An acidic protein surface poses a chemical problem: its carboxylates are well solvated, and a binder must repay whatever water it displaces. The site here, on a bacterial DUF302 domain-containing protein, combined an acidic helix with exposed hydrophobic side chains, and the binder was a helical miniprotein of 81 residues. All structures and outcomes below were computed, and none was tested experimentally.

Target sequence: MFKLLKISILATLLALTATPVQADGIRGFQAYETRGAFSEVLADLNDAIINRGLVIDYTGYLNTMLKRTSETVGSVTDTGSKTPYVDAQFIQFCSAKLSHEVISANPQNIAICPYVVFIYELKADPGTVHVGYRRPITGPSKLSRKVFAKIDKLLDDVVKDALQ

Starting binder: MDRRRRQYQRQMQQLYQQLMQIMADPAQLGQLDQLDQQVFQLYQQIQRYAPGDYELAQEFIRFQREVRPRRQEARRRRRRR

Computed backbone of the complex, before any changes:
Amino acid sequence: MFKLLKISILATLLALTATPVQADGIRGFQAYETRGAFSEVLADLNDAIINRGLVIDYTGYLNTMLKRTSETVGSVTDTGSKTPYVDAQFIQFCSAKLSHEVISANPQNIAICPYVVFIYELKADPGTVHVGYRRPITGPSKLSRKVFAKIDKLLDDVVKDALQ
Amino acid sequence: MDRRRRQYQRQMQQLYQQLMQIMADPAQLGQLDQLDQQVFQLYQQIQRYAPGDYELAQEFIRFQREVRPRRQEARRRRRRR
Repeated sequence: MFKLLKISILATLLALTATPVQADGIRGFQAYETRGAFSEVLADLNDAIINRGLVIDYTGYLNTMLKRTSETVGSVTDTGSKTPYVDAQFIQFCSAKLSHEVISANPQNIAICPYVVFIYELKADPGTVHVGYRRPITGPSKLSRKVFAKIDKLLDDVVKDALQ
Repeated sequence: MDRRRRQYQRQMQQLYQQLMQIMADPAQLGQLDQLDQQVFQLYQQIQRYAPGDYELAQEFIRFQREVRPRRQEARRRRRRR
């Protein structure tokens, strides 16, 4: 009985805190959809990065991270079943050449390195796999914008390769 | 000759042989997800425990480029069943 009341209160608060940050005119990402098995698309995404000689520095498993955080603050169900994802990962990597160009253009460009691609499948739409990448908002310099275009092309090529 | 490099090279050979067995026997196509995981785990081990071995990193990329089309074909065969 006592746990049901606390769970209901927390679920209401979580719904209120889920409001997205709205940024007028911002496209902070690019994403594509495909029909398929999550595990197969994920394998192709990892392959697309690795086959280019890029080094994957970190892979984040979002459901696991959110389950652990929920258990730590004592507001959890055991399942982590509150997320919308069947599975969701983000993958961080750099390119040695582009990373040098990025930092040389402006040291504040550490904000866009490492690069991030993501993949997820929704519980509400099983069999549709979303693959995309974060598009950083760079500073205004002409050199930064030229480097951003190279990064954007690289990330777009990687994600489209994973969808072939 | 680094004993660790030779161990990783042997693991690449073993994964290649496992892939060929999976492709030769339709009953083994269910093992393909585990094989994909093992290939990625070998990549992670090389990055973590041999980060300065550029020759090994290049060998892994060549291995990956060789096996990726076969893994993709195996997944297509599994879907057609």

## Variant 1: D33S and R78Y

The binder's Asp33 hydrogen-bonded to target Ser39, and its Arg78 formed a salt bridge with target Glu40. The model suggested that D33S with R78Y left affinity lower than before. Ser33 only grazed Ser39 and Tyr78 found no stable partner, so either loss could have mattered. The starting design was retained.

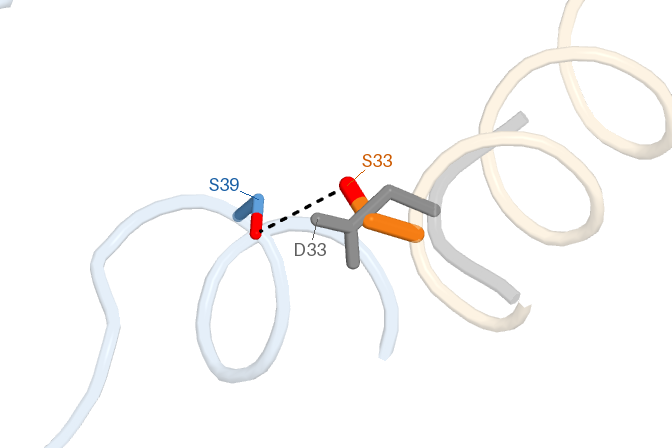
D33S near target Ser39, with the old side chain gray, the new one orange and the target blue. Here and below, any dashes link polar atoms that lie close in one sampled model; the text follows the consensus of the predictions, so the two can differ.

## Variant 2: F40L and Q72R

Binder Phe40 rested on target Asn46, Ile50 and Ile56, while Gln72 hydrogen-bonded to target Asp44. With F40L and Q72R, predicted engagement intensified, and this became the best design so far. Leu40 kept only Asn46, but Arg72 formed salt bridges with target Asp44 and Asp161 and touched Gln164. A long cation spanning these acids probably helped, although neither mutation was tried alone.

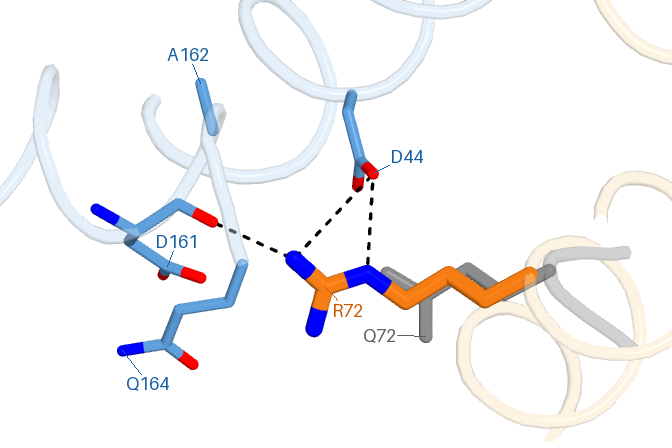
Q72R with target Asp44, Asp161, Ala162 and Gln164.

## Variant 3: Y43H and Q64H

Binder Tyr43 lay against target Ile50 and Ile56 and hydrogen-bonded to the backbone of Leu54 and Ile56; Gln64 hydrogen-bonded to target Asp47. In summary, Y43H with Q64H moved predicted binding in neither direction, and the pair was set aside. His43 retained only Ile50, whereas His64 kept its bond and added packing on target Asp47, Ile50 and Asn51. Loss and gain may have cancelled.

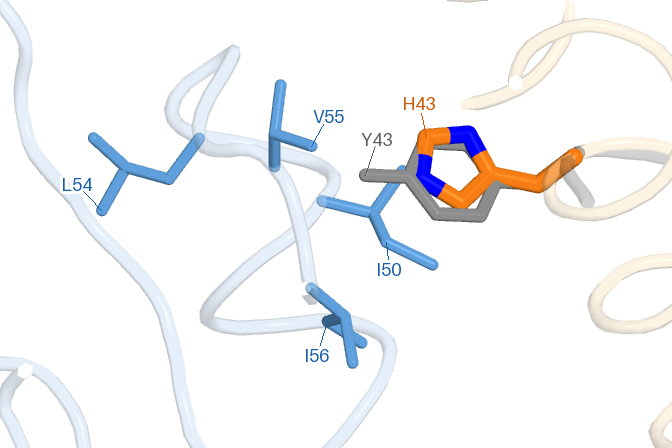
Y43H with target Ile50, Leu54, Val55 and Ile56.

## Variant 4: D33N and R79N

Binder Asp33 bonded to target Ser39, and Arg79 paired with target Glu40. When D33N with R79N was assessed, it was predicted to bind far less strongly than the best design so far. Asn33 scarcely reached the target, and Asn79 offered Glu40 a neutral hydrogen bond, probably a poor substitute for a salt bridge.

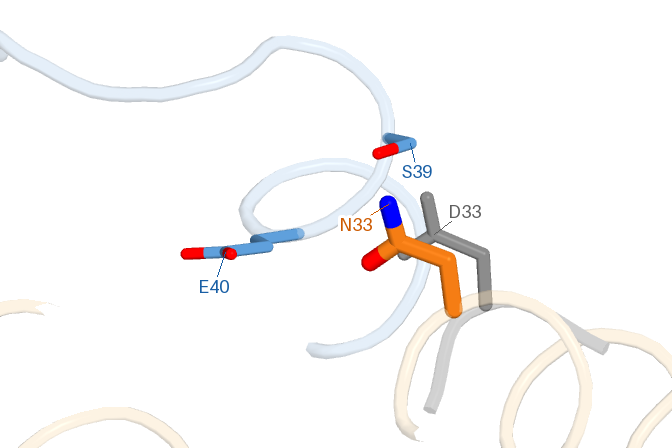
D33N with target Ser39 and Glu40.

## Variant 5: R65L and R68Y

Binder Arg65 bonded to the backbone of target Asn51, while Arg68 bridged target Asp44, Asp47 and Asp161. The computed verdict on R65L with R68Y was steady, and neither was kept. Both new side chains packed on Asn51, and binder Gln64 gained contacts with target Ile50 and Asn51, perhaps offsetting the lost salt bridges.

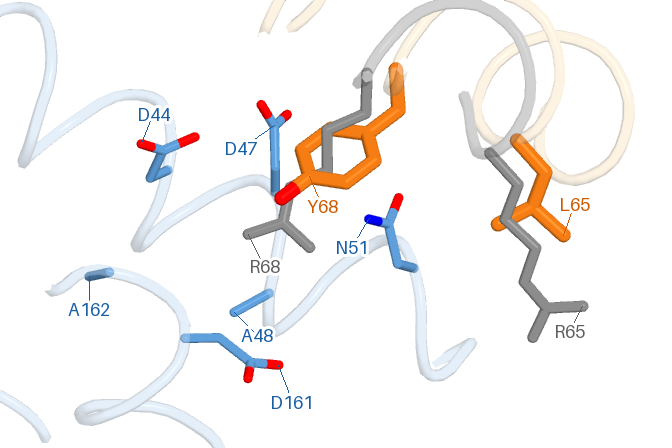
R68Y and R65L with target Asp44, Asp47, Ala48, Asn51, Asp161 and Ala162.

## Variant 6: I61L and Q64H

Binder Ile61 brushed target Ile50, Asn51 and Gly53, and Gln64 bonded to target Asp47. The I61L, Q64H variant gained predicted affinity and became the best design so far, carrying F40L and Q72R with it. Leu61 settled onto Asn51 and Gly53. His64 hydrogen-bonded to Asp47 and Asn51 while packing against them and Ile50. Its flat, polar ring seemed suited to this boundary between charged and hydrophobic surface, though Leu61 may have shared the credit.

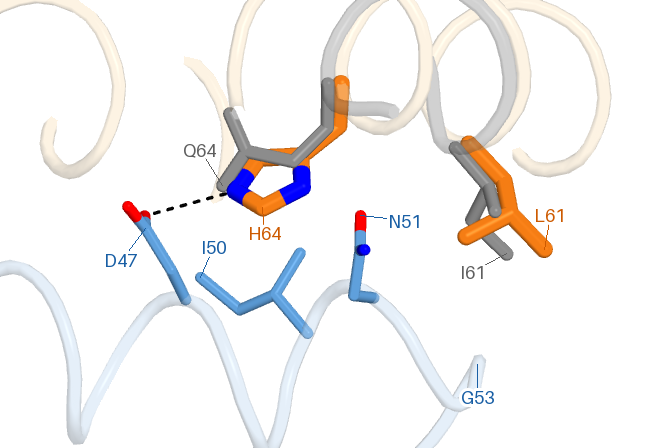
Q64H and I61L with target Asp47, Ile50, Asn51 and Gly53.

## Variant 7: Y43F and R78K

Binder Tyr43 both packed on and hydrogen-bonded to the target's strand at Ile56, and Arg78 paired with target Glu40. The model suggested that Y43F with R78K left affinity far lower. Lys78 preserved the salt bridge and Phe43 the packing, but the backbone hydrogen bonds vanished. The missing hydroxyl was a plausible cause, alongside contacts lost at binder Leu61, His64 and Arg68.

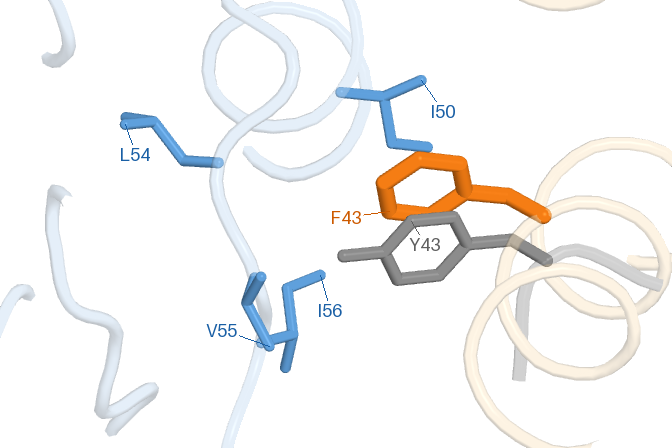
Y43F with target Ile50, Leu54, Val55 and Ile56.

## Variant 8: Y43F and R68Y

Binder Tyr43 bonded to the backbone of target Leu54 and Ile56, and Arg68 bridged the target's aspartates. With Y43F and R68Y, predicted engagement faded sharply. Both rings packed, but those polar contacts disappeared, as did the salt bridges of binder Arg72. Packing alone apparently could not replace them.

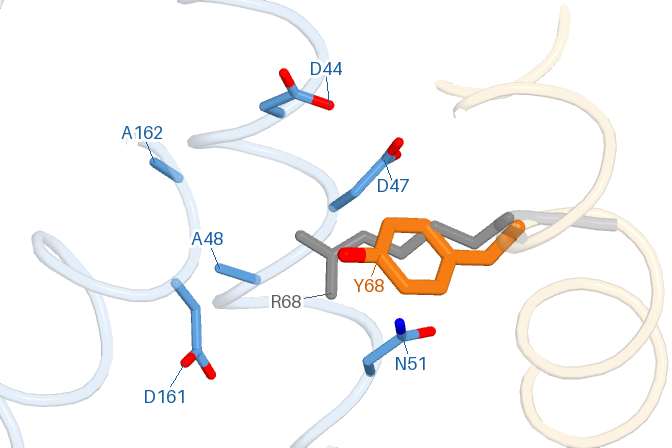
R68Y with target Asp44, Asp47, Ala48, Asn51, Asp161 and Ala162.

## Variant 9: Y43M and R72K

Binder Tyr43 covered target Ile50 and Ile56, while Arg72 linked target Asp44, Asp161 and Gln164. For Y43M with R72K, the direction of predicted binding was downward. Met43 touched only Ile50, and Lys72 made only glancing contact. Lysine kept the charge but lacked arginine's broad hydrogen-bonding group, which may have contributed.

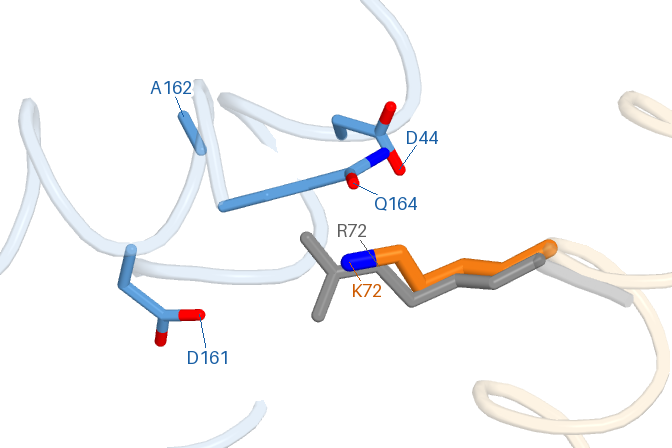
R72K with target Asp44, Asp161, Ala162 and Gln164.

## Variant 10: D33E and R71Q

Binder Asp33 now only skimmed target Ser39, and Arg71 paired with target Asp47. On assessment, D33E with R71Q was expected to bind much less strongly than the best design so far. Glu33 packed on Ser39, but Gln71 hardly reached Asp47. The lost salt bridge seemed the likelier cause.

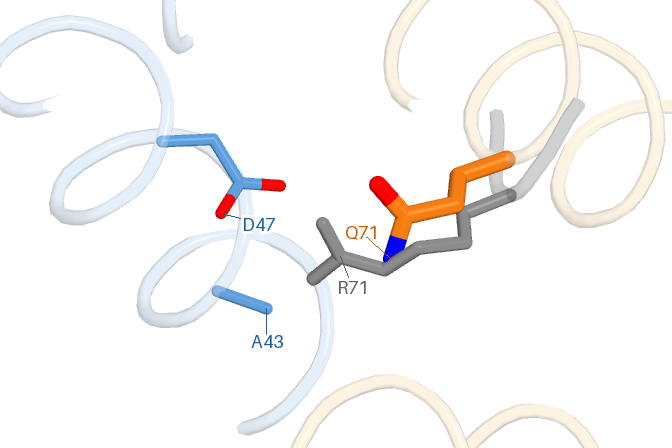
R71Q with target Ala43 and Asp47.

## Variant 11: L40R and R68A

Binder Leu40 rested on target Asn46, and Arg68 bridged target Asp44, Asp47 and Asp161. The modelled verdict on L40R with R68A was that binding worsened. Arg40 hydrogen-bonded to target Asn46 and Thr59, while Ala68 merely touched Asp47. The new bonds probably failed to repay the lost charge pairing.

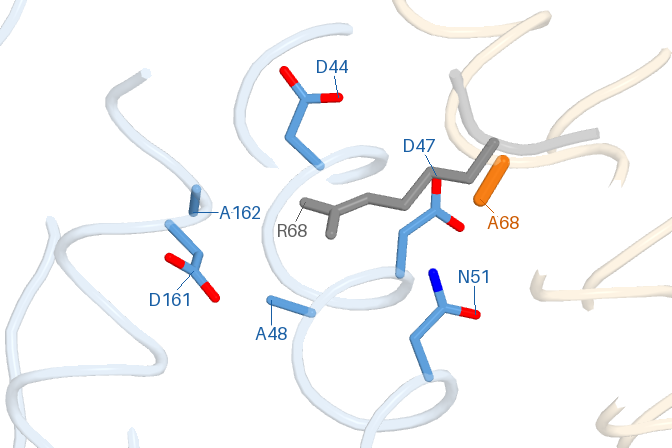
R68A with target Asp44, Asp47, Ala48, Asn51, Asp161 and Ala162.

## Variant 12: R68N and R71G

Binder Arg68 and Arg71 both paired with target Asp47, and Arg68 also reached Asp44 and Asp161. The R68N, R71G variant lost a great deal of predicted affinity. It could not be placed reliably, so its contacts were unknown. The mutations removed positive charge, and glycine may also have loosened the helix.

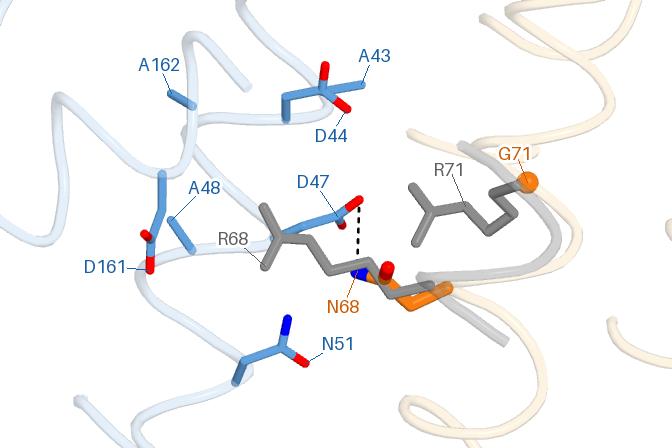
R68N and R71G with target Ala43, Asp44, Asp47, Ala48, Asn51, Asp161 and Ala162.

## Variant 13: R75I and R78I

Binder Arg75 formed salt bridges with target Asp44 and Asp47, and Arg78 with target Glu40. The model suggested that R75I with R78I left affinity far below its previous level. The binding geometry was uncertain, but isoleucines would presumably have left those carboxylates poorly compensated.

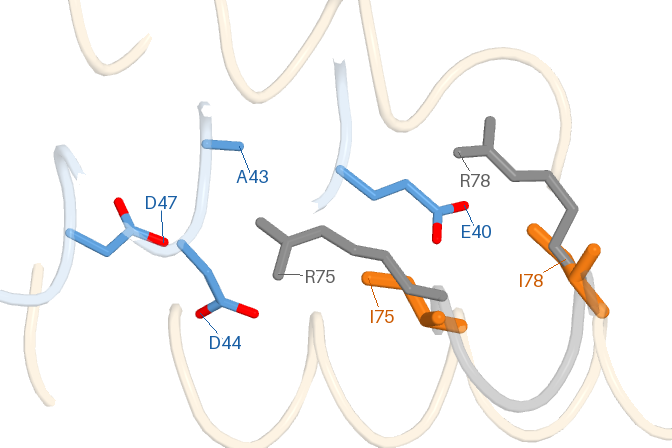
R75I and R78I, laid onto the earlier design's pose, with target Glu40, Ala43, Asp44 and Asp47.

## Variant 14: R70D and R81Q

Neither binder Arg70 nor the terminal Arg81 had a lasting target contact. With R70D and R81Q, predicted engagement remained steady, and the pair was not adopted. The replacements also stayed clear of the target, suggesting that the placement of charge mattered more than its total.

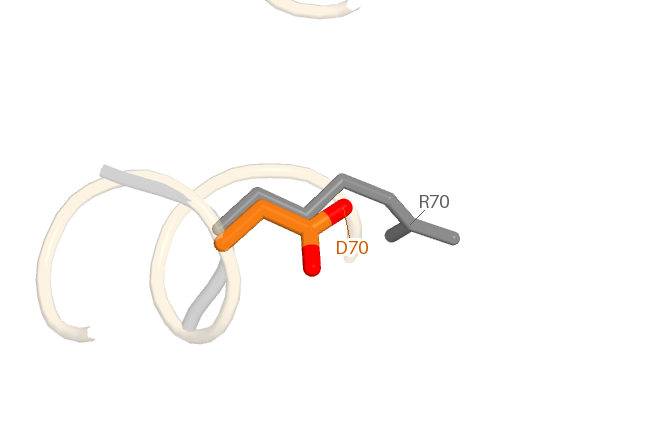
R70D, with no target residue close enough to be drawn.

## Variant 15: R68Y and R72K

Binder Arg68 and Arg72 both bridged target Asp44 and Asp161, with Arg68 also pairing with Asp47. For R68Y with R72K, computed binding moved downward. Tyr68 packed on target Asp47 and Asn51, and Lys72 still paired with Asp44, but neither formed a salt bridge with Asp161. The thinner charge network was a likely cause.

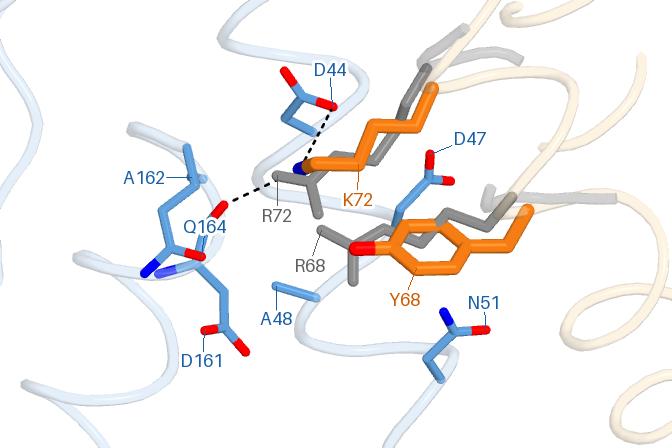
R68Y and R72K with target Asp44, Asp47, Ala48, Asn51, Asp161, Ala162 and Gln164.

## Variant 16: D33K and H64M

Binder Asp33 grazed target Ser39, while His64 bonded to target Asp47 and Asn51. When assessed, D33K with H64M was predicted to bind about as strongly as the best design so far, which was retained. Lys33 packed on Ser39, and Met64 on target Asp47 and Ile50. Packing may therefore have mattered more at position 64 than hydrogen bonding, unless Lys33 masked a loss.

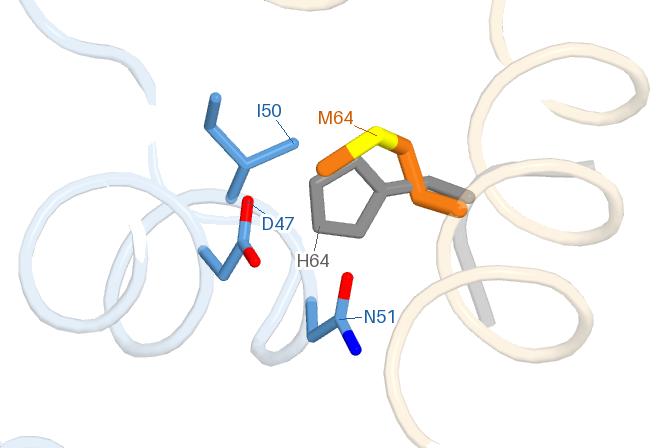
H64M with target Asp47, Ile50 and Asn51.

## Variant 17: H64R and R65L

Binder His64 nestled among target Asp47, Ile50 and Asn51, and Arg65 bonded to the Asn51 backbone. The predicted verdict on H64R with R65L was that binding worsened greatly. No dependable pose emerged to explain this. R65L had been tolerated in variant 5, which cast suspicion on Arg64, though the background differed.

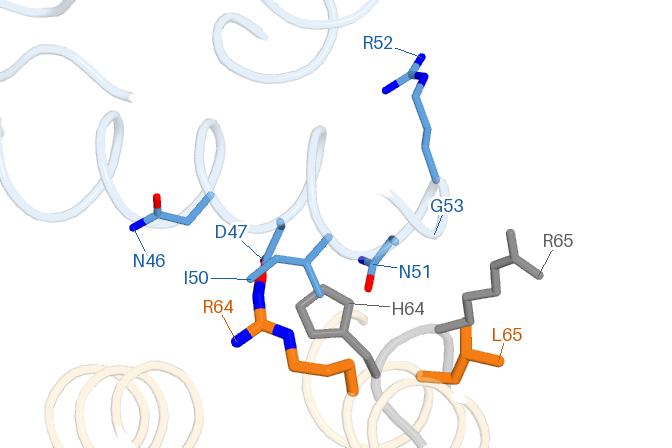
H64R and R65L with target Asn46, Asp47, Ile50, Asn51, Arg52 and Gly53.

## What the predictions favored

The best design overall was variant 6, carrying F40L, I61L, Q64H and Q72R. Its interface was modelled with confidence, and its predicted binding was far better than that of the start.

Final binder: MDRRRRQYQRQMQQLYQQLMQIMADPAQLGQLDQLDQQVLQLYQQIQRYAPGDYELAQEFLRFHREVRPRRREARRRRRRR

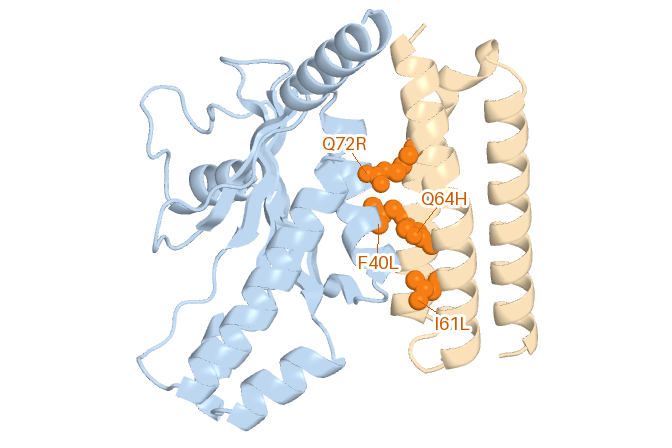
The final complex, with the target pale blue, the binder pale orange and the mutated side chains as orange spheres.

The predictions favored arginines at binder positions 68, 71, 72, 75, 78 and 79, facing target Glu40, Asp44, Asp47 and Asp161. Beside this acidic stripe, they favored binder Tyr43, combining ring packing with hydrogen bonds to the target's backbone. They also favored Leu61 and a side chain at 64 that packed closely, such as histidine, around target Ile50 and Asn51. Binder Leu40 sufficed against target Asn46, and positions 70 and 81 appeared tolerant.

The changes to avoid were removing the hydroxyl of binder Tyr43, neutralizing or shortening the interfacial arginines without compensation, and possibly placing arginine at 64. Because mutations came in pairs, each of these preferences remained an inference.